Engineer: The target is a thioredoxin-like fold domain-containing protein from Luminiphilus syltensis.

Target sequence: MAIDAHSSEAQLLLVFSEQCGACQKFESEVGPIYGKTALAEAMPLTKITIEEWREGHHNLPYEELGPVFGTPTFIQIIDGKEVDRITGYTNDELFWLGVARMENRLGHSP

Starting nanobody, numbered sequentially: QVQLVESGGGLVQAGGSLRLSCAASGRISSIYTMGWFRQAPGKEREIVGAINWRGGDTYYADSVRGRVTISRDYAQNTVYLQMNSLKPEDTAVYYCAAGPALFKLDEIEADDLKYWGQGTQVTVSS

The predicted pose of the binder on its target:
Amino acid sequence: MAIDAHSSEAQLLLVFSEQCGACQKFESEVGPIYGKTALAEAMPLTKITIEEWREGHHNLPYEELGPVFGTPTFIQIIDGKEVDRITGYTNDELFWLGVARMENRLGHSP
Amino acid sequence: QVQLVESGGGLVQAGGSLRLSCAASGRISSIYTMGWFRQAPGKEREIVGAINWRGGDTYYADSVRGRVTISRDYAQNTVYLQMNSLKPEDTAVYYCAAGPALFKLDEIEADDLKYWGQGTQVTVSS
């Protein structure tokens, strides 16, 4: 199936833990600004705790999602399928570089 | 990591023109947004305009729209603010700022940008 970027349904799924230091760093550094990016409209950020993930209570019909071994994990989902991920959070620049890679998969390049 | 240095400020007569430069050093990549801000005495810092480094899209605040142009020079790692038809109310310290996010340019606020230059004074006399 050819994916039409203009009609694709995409999201960035954050699997997190409130006790995770890297998750807290992400929220302080990126959380306030993610929604101010053009990408956020095309790829909204959705959050689920690692506990909810492990229990299968996420109500996500995503049968091709890979396992999650730690937090934070950012999973790019396009049309119900995992197509990329960012494992961990070191700093904002590395996160935005990873997100820029994900943006290219949405079928439009700036 | 990124260092920004503004230059080109000075005294100019009303109706005149001035070009500000913002030279970047250190690591800068295609995911950066660059902005020009200004702060007049006793006022809050306000956006003048912004540009995406990668695509070159620009945004200009209503107060300066039609009178300013932001451009970039990849070879010199520099962003410019060309200001024309200057008015006394354009008198301010002008700052260059940058951050590693692909912002919706019309929604950028000063707190969103990580790196800042020292500022350059522009004074417009009547």

Analyst: Every structure and binding outcome here is predicted, not measured.

Engineer: The first step is A101V in the binder's CDR3, where alanine rests against target W96. Would valine give a firmer predicted hold?

Analyst: No, a far weaker one, so the starting design remains our template, the best so far. No reliable bound arrangement emerges. Valine's branched side chain may fit poorly beside the tryptophan.

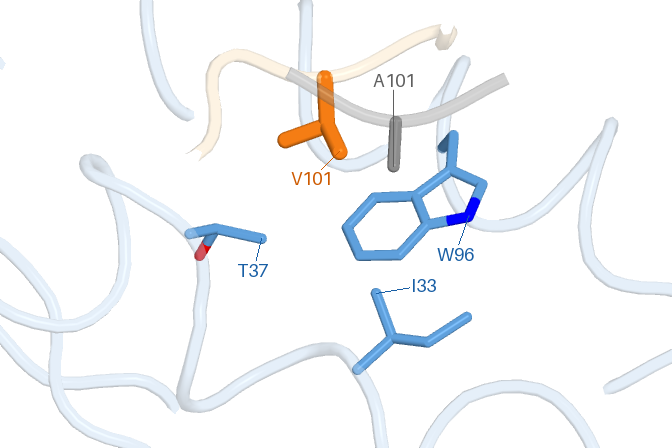
Binder substitution A101V, with the old side chain gray, the new one orange, and target I33, T37 and W96 blue. Here and below, any dashes link polar atoms that lie close in one sampled model; the text counts only contacts that most of the models share.

Engineer: Binder I31 touches target W96 and L97. Binder K104 lies along target K36, T37 and A38 and salt-bridges E41, while binder E107 grazes K36. Are I31V, K104F and E107D likely to strengthen binding?

Analyst: No, they are predicted to weaken it. V31 and D107 keep similar contacts, and F104 retains a backbone hydrogen bond to target K36. Losing the salt bridge is a plausible cause, though no substitution is isolated.

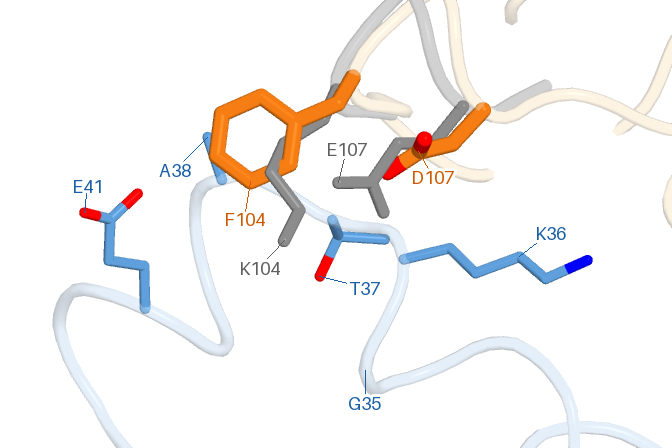
K104F and E107D with target K36, T37, A38 and E41.

Engineer: Binder P100 sits against target E93. Does P100H impair binding?

Analyst: No, predicted binding is about the same, and the template stays. Histidine adds contact with target W96, and binder S30 reaches target E93 and L97. However, binder I31 loses its contacts and Y32 its hydrogen bond to E93, so gains and losses may cancel.

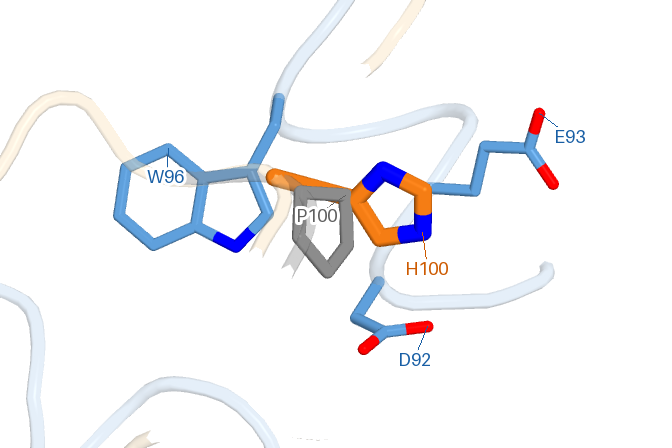
P100H with target D92, E93 and W96.

Engineer: Binder Y32 in CDR1 hydrogen-bonds to target E93, while G55 in CDR2 has no stable partner. Would Y32F with G55R hold the target more firmly?

Analyst: No, far less firmly in the prediction, so both are dropped. Without a dependable pose, contacts cannot tell us why.

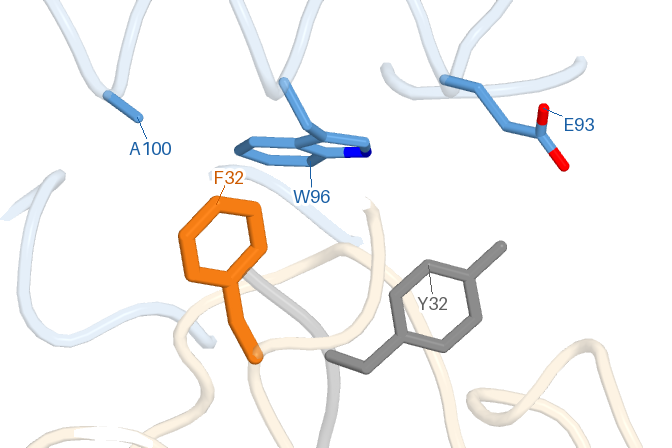
Y32F with target E93, W96 and A100.

Engineer: Binder P100 touches target E93, and binder A101 touches target W96. Is P100H with A101P likely to strengthen binding?

Analyst: Yes, predicted binding improves, and this becomes the template. H100 meets target E93 and W96, P101 meets T37 and W96, and binder L102 settles against target A38. Binder I31 and Y32 lose the same contacts as with P100H alone. Since that was neutral, A101P appears decisive alongside it, perhaps by stiffening the loop in a suitable shape.

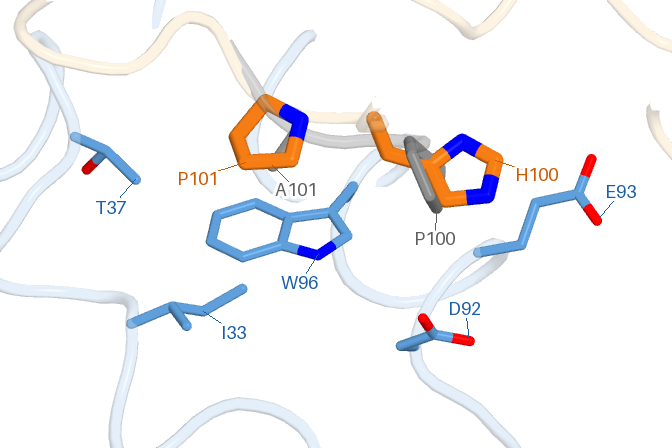
P100H and A101P with target T37, E93 and W96.

Engineer: Binder P101 touches target T37 and W96, and binder L102 pairs its backbone with target A38. Does P101V with L102F impair binding?

Analyst: Yes, predicted binding is severely impaired, with no convincing placement. Valine at 101 again accompanies a collapse, although the phenylalanine could contribute.

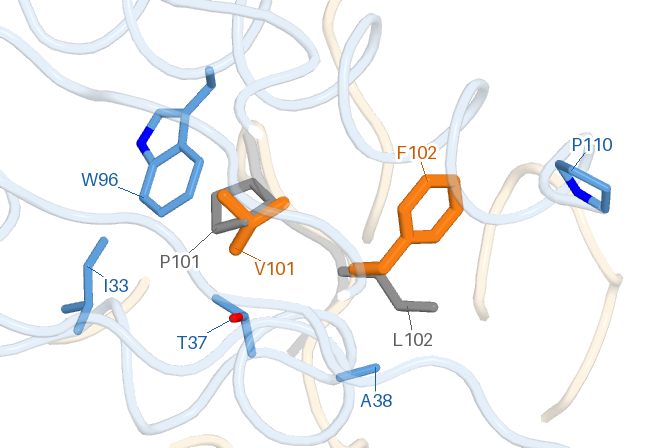
P101V and L102F with target T37, A38, W96 and P110.

Engineer: Binder D112 and K114 form salt bridges with target K36 and D92 respectively, and binder E107 skims K36. Would E107D, D112L and K114T give a firmer hold?

Analyst: No, the modelled hold is much weaker. L112 still touches target I33 and K36, but both bridges vanish, as does one from binder E109 to K36. Nonpolar contact apparently cannot replace these charge pairs.

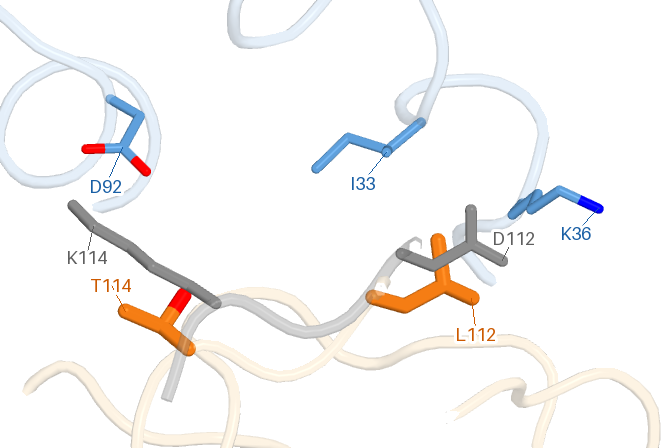
D112L and K114T with target I33, K36 and D92.

Engineer: Binder Y32 now only brushes target A100, binder L102 rests on target A38, and binder K104 bridges to target E41. Are Y32F, L102N and K104R likely to strengthen binding?

Analyst: Yes, the prediction improves, and all three enter the template. F32 nestles against target L97, A100 and P110. N102 keeps the backbone bond to A38 and adds hydrogen bonds to target E103 and the S109 backbone. R104 bonds to the target backbone at K36 and T37, without the E41 bridge. Better nonpolar packing and new polar bonds may both help, but the credit cannot be divided.

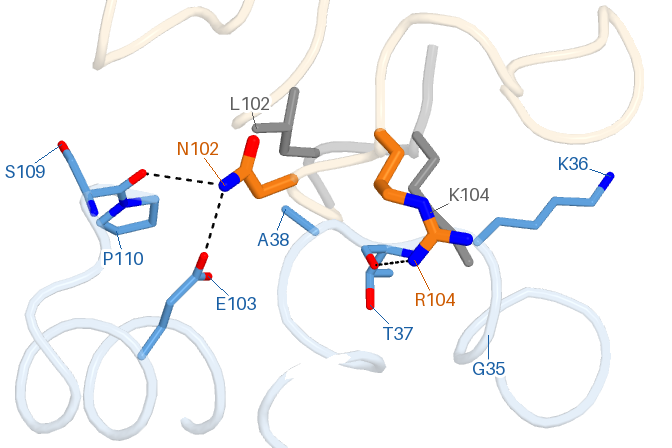
K104R and L102N with target K36, T37, A38, E103 and S109.

Engineer: Binder R104 follows the target from K36 to A38, while binder E109 and D112 pair with the charge on K36. Do R104T, E109W and D112Q impair binding?

Analyst: Yes, computed binding falls sharply, leaving no trustworthy pose. Removing two acidic partners of that lysine is one likely contributor.

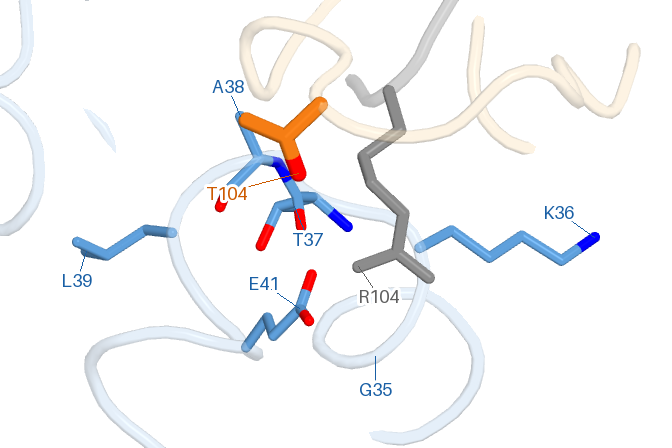
R104T, laid onto the earlier design's pose, with target K36, T37, A38 and E41.

Engineer: Binder R27 in CDR1 salt-bridges target E93. Binder R104 and D112 hold target K36 by backbone and charge respectively. Would R27I, R104V and D112P grip more firmly?

Analyst: No, the expected grip is far weaker, and the complex is uncertain. Two salt-bridging side chains are gone, and proline may distort CDR3, but these effects cannot be separated.

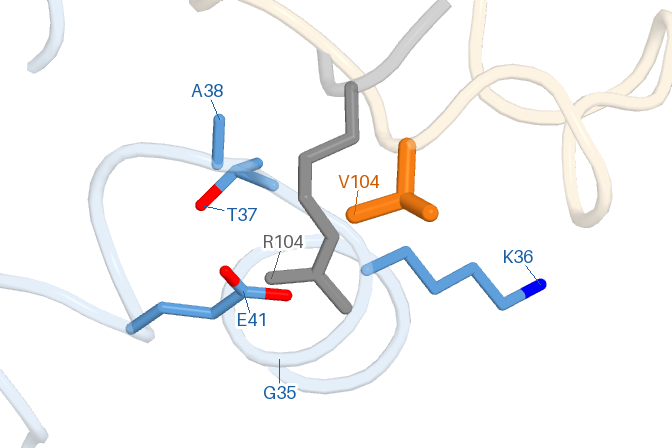
R104V with target K36, T37, A38 and E41.

Engineer: Binder F103 lies against target I33 and K36, and binder R27 pairs with target E93. Is R27H with F103E likely to strengthen binding?

Analyst: No, it is predicted to weaken it greatly, with no settled binding mode. Glutamate probably suits the isoleucine and the lysine's hydrocarbon stem poorly, and mostly neutral histidine is a doubtful replacement for arginine.

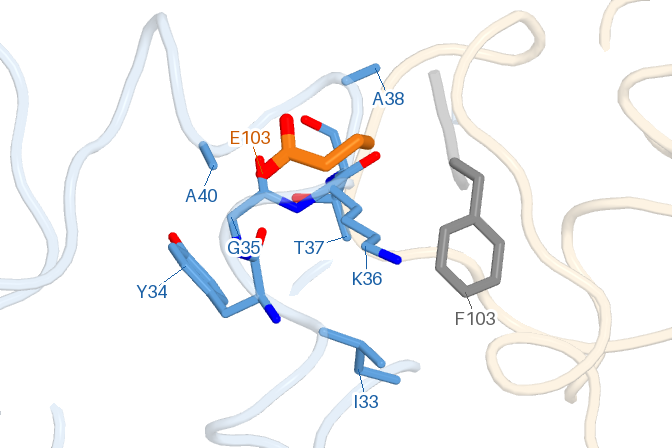
F103E, laid onto the earlier design's pose, with target I33 and K36.

Engineer: Binder R54 grazes target P110, binder F103 covers target I33 and K36, and binder D112 bridges to K36. Do R54M, F103Y and D112S impair binding?

Analyst: Yes, heavily in the prediction, and the binder cannot be placed reliably. The lost aspartate charge or the added ring hydroxyl could be responsible.

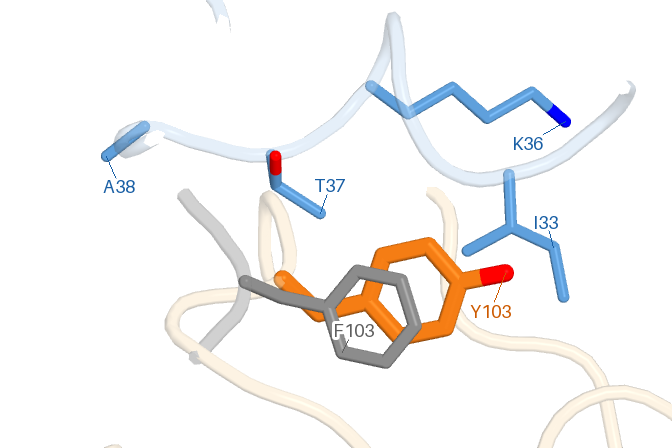
F103Y with target I33, K36, T37 and A38.

Engineer: Binder N102 hydrogen-bonds to target A38, E103 and S109 and touches P110. Would N102M alone hold on more firmly?

Analyst: No, less firmly as modelled. Of those contacts, only the backbone bond to A38 survives. Binder R27 and F32 also lose packing, although binder R54 gains a salt bridge to target E103. Methionine lacks asparagine's amide, which seems to secure this edge of the interface.

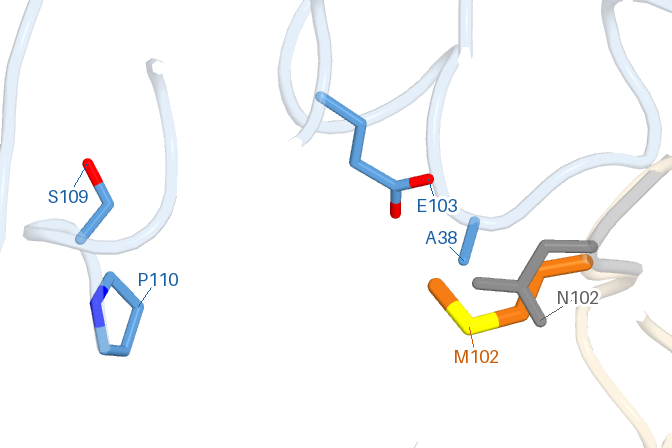
N102M with target A38, E103, S109 and P110.

Engineer: Binder R27 pairs with target E93, and binder S29 just reaches target L97. Is R27K with S29P likely to strengthen binding?

Analyst: No, predicted binding is much weaker, even though lysine keeps the salt bridge. Binder F32 leaves target L97 and P110, and binder N102 loses its bond to target E103. Proline might reshape CDR1, but the local contacts do not explain the drop.

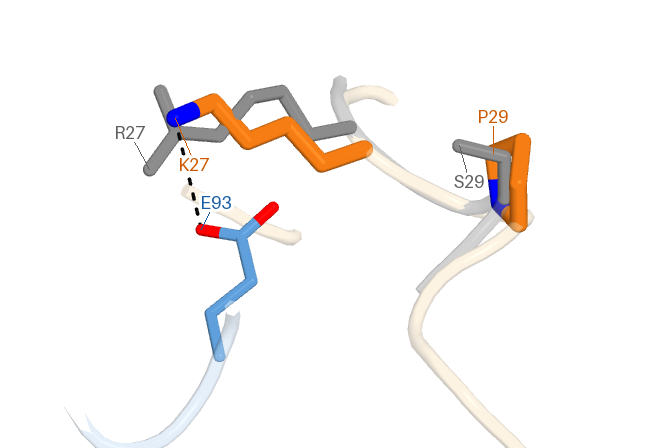
R27K and S29P with target E93.

Engineer: Binder S29 has that faint contact with target L97, and binder R104 shares a backbone hydrogen bond with target K36. Does S29E with R104P impair binding?

Analyst: Yes, the computed loss is large. P104 still touches target T37 and A38, but the backbone bond is gone, consistent with proline having no amide hydrogen. E29 meets L97 but brings negative charge near target E93, from which binder S30 disengages. Either substitution could do harm.

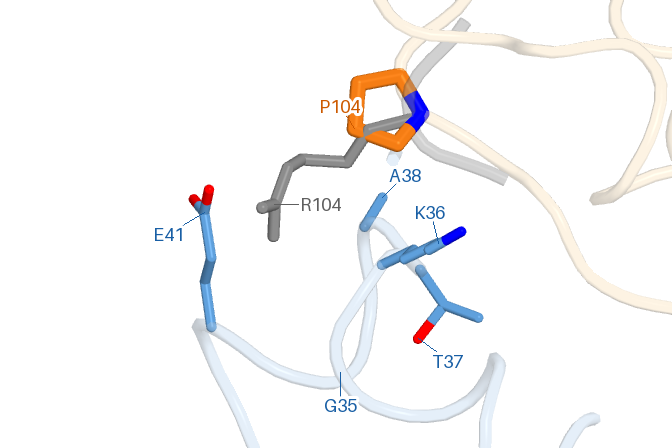
R104P with target K36, T37, A38 and E41.

Engineer: Binder G55 now lightly contacts target S109 and P110. Would G55R give a firmer hold?

Analyst: Yes, the predicted hold is firmer, and it joins the template. Arginine lies against target S109 and hydrogen-bonds to its backbone, probably helped by its long reach. Y32F and G55R fare badly together in the starting design, yet both are now present, which suggests that their value depends on the altered CDR3.

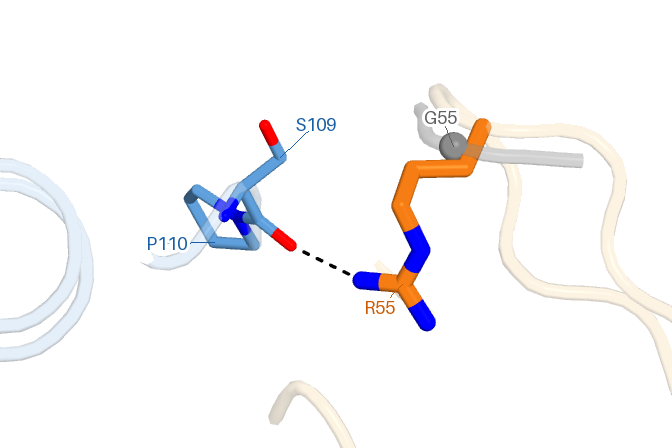
G55R with target S109 and P110.

Engineer: In this template, binder N102 bonds to target A38 and E103 and touches P110. Is N102M likely to strengthen binding here?

Analyst: No, it is expected to weaken it greatly. Methionine keeps the backbone bond to A38 but merely touches E103, and binder R55 loses its bond to target S109. The asparagine may help position that arginine too.

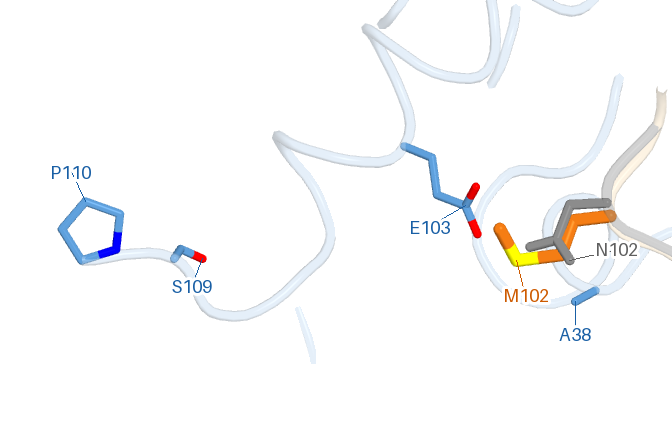
N102M with target A38, E103, S109 and P110.

Engineer: Binder R27 salt-bridges target E93, while binder S30 hydrogen-bonds to it and touches target L97. Does R27L with S30T impair binding?

Analyst: Yes, predicted binding is impaired. Both new residues touch E93, but the salt bridge, hydrogen bond and L97 contact disappear. That glutamate seems to need well-placed polar partners.

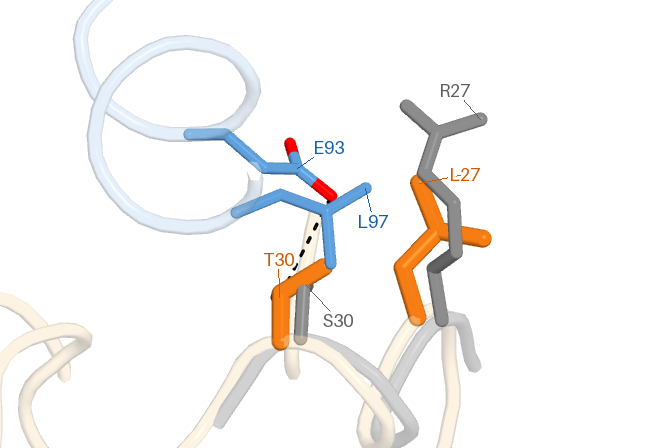
S30T and R27L with target E93 and L97.

Engineer: Binder N102 bonds to target E103, binder R104 now bridges to target E41, and binder E107 brushes target K36. Would N102L, R104K and E107L hold more firmly?

Analyst: No, far less firmly by prediction. K104 keeps the bridge and L107 rests on K36, but L102 cannot bond to E103, and binder R55 again loses its bond to target S109. The resemblance to N102M points toward position 102 without proving it.

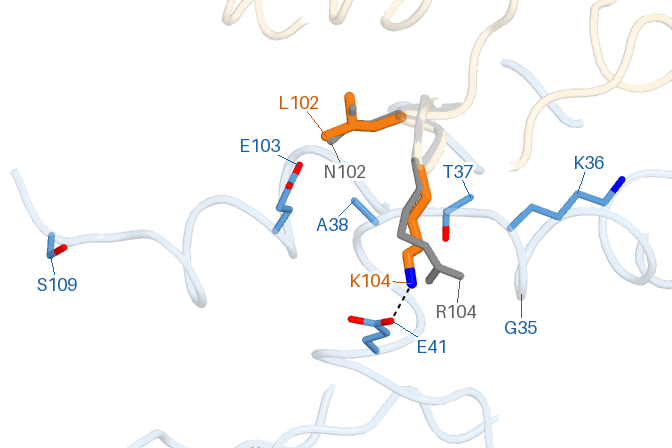
R104K and N102L with target K36, A38, E41, E103 and S109.

Engineer: Which design comes out best overall?

Analyst: The template carrying Y32F, G55R, P100H, A101P, L102N and K104R. Its predicted binding is far better than the starting design's, and its interface is modelled with confidence.

Final sequence: QVQLVESGGGLVQAGGSLRLSCAASGRISSIFTMGWFRQAPGKEREIVGAINWRRGDTYYADSVRGRVTISRDYAQNTVYLQMNSLKPEDTAVYYCAAGHPNFRLDEIEADDLKYWGQGTQVTVSS

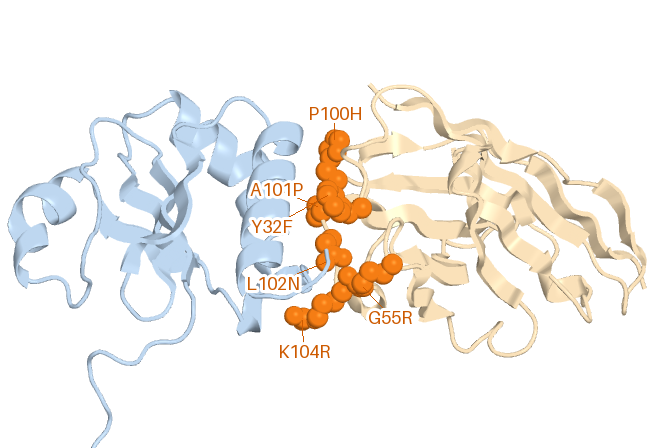
The whole final complex, with the target pale blue, the binder pale orange, and side chains that differ from the start as orange spheres.

Engineer: What does this target want from a binder?

Analyst: The predictions favor an interface carried mainly by CDR3. Binder H100 and P101 set their rings against target W96, and binder F103 gives target I33 and K36 a nonpolar face. Binder N102 and R104 pair with the target backbone at A38 and K36, while offering an amide to target E103 and a positive charge to target E41.

Around that core they favor matched charges: acidic binder E109 and D112 for target K36, basic binder K114 for target D92, and binder R27 with the S30 hydroxyl for target E93. With this CDR3 in place, binder F32 suits target L97, A100 and P110, and binder R55 reaches target S109.

They disfavor valine at binder position 101 and methionine at 102. On the less direct evidence of combined substitutions, they also disfavor stripping away salt bridges, placing acids at 29 or 103, and putting proline at 29, 104 or 112.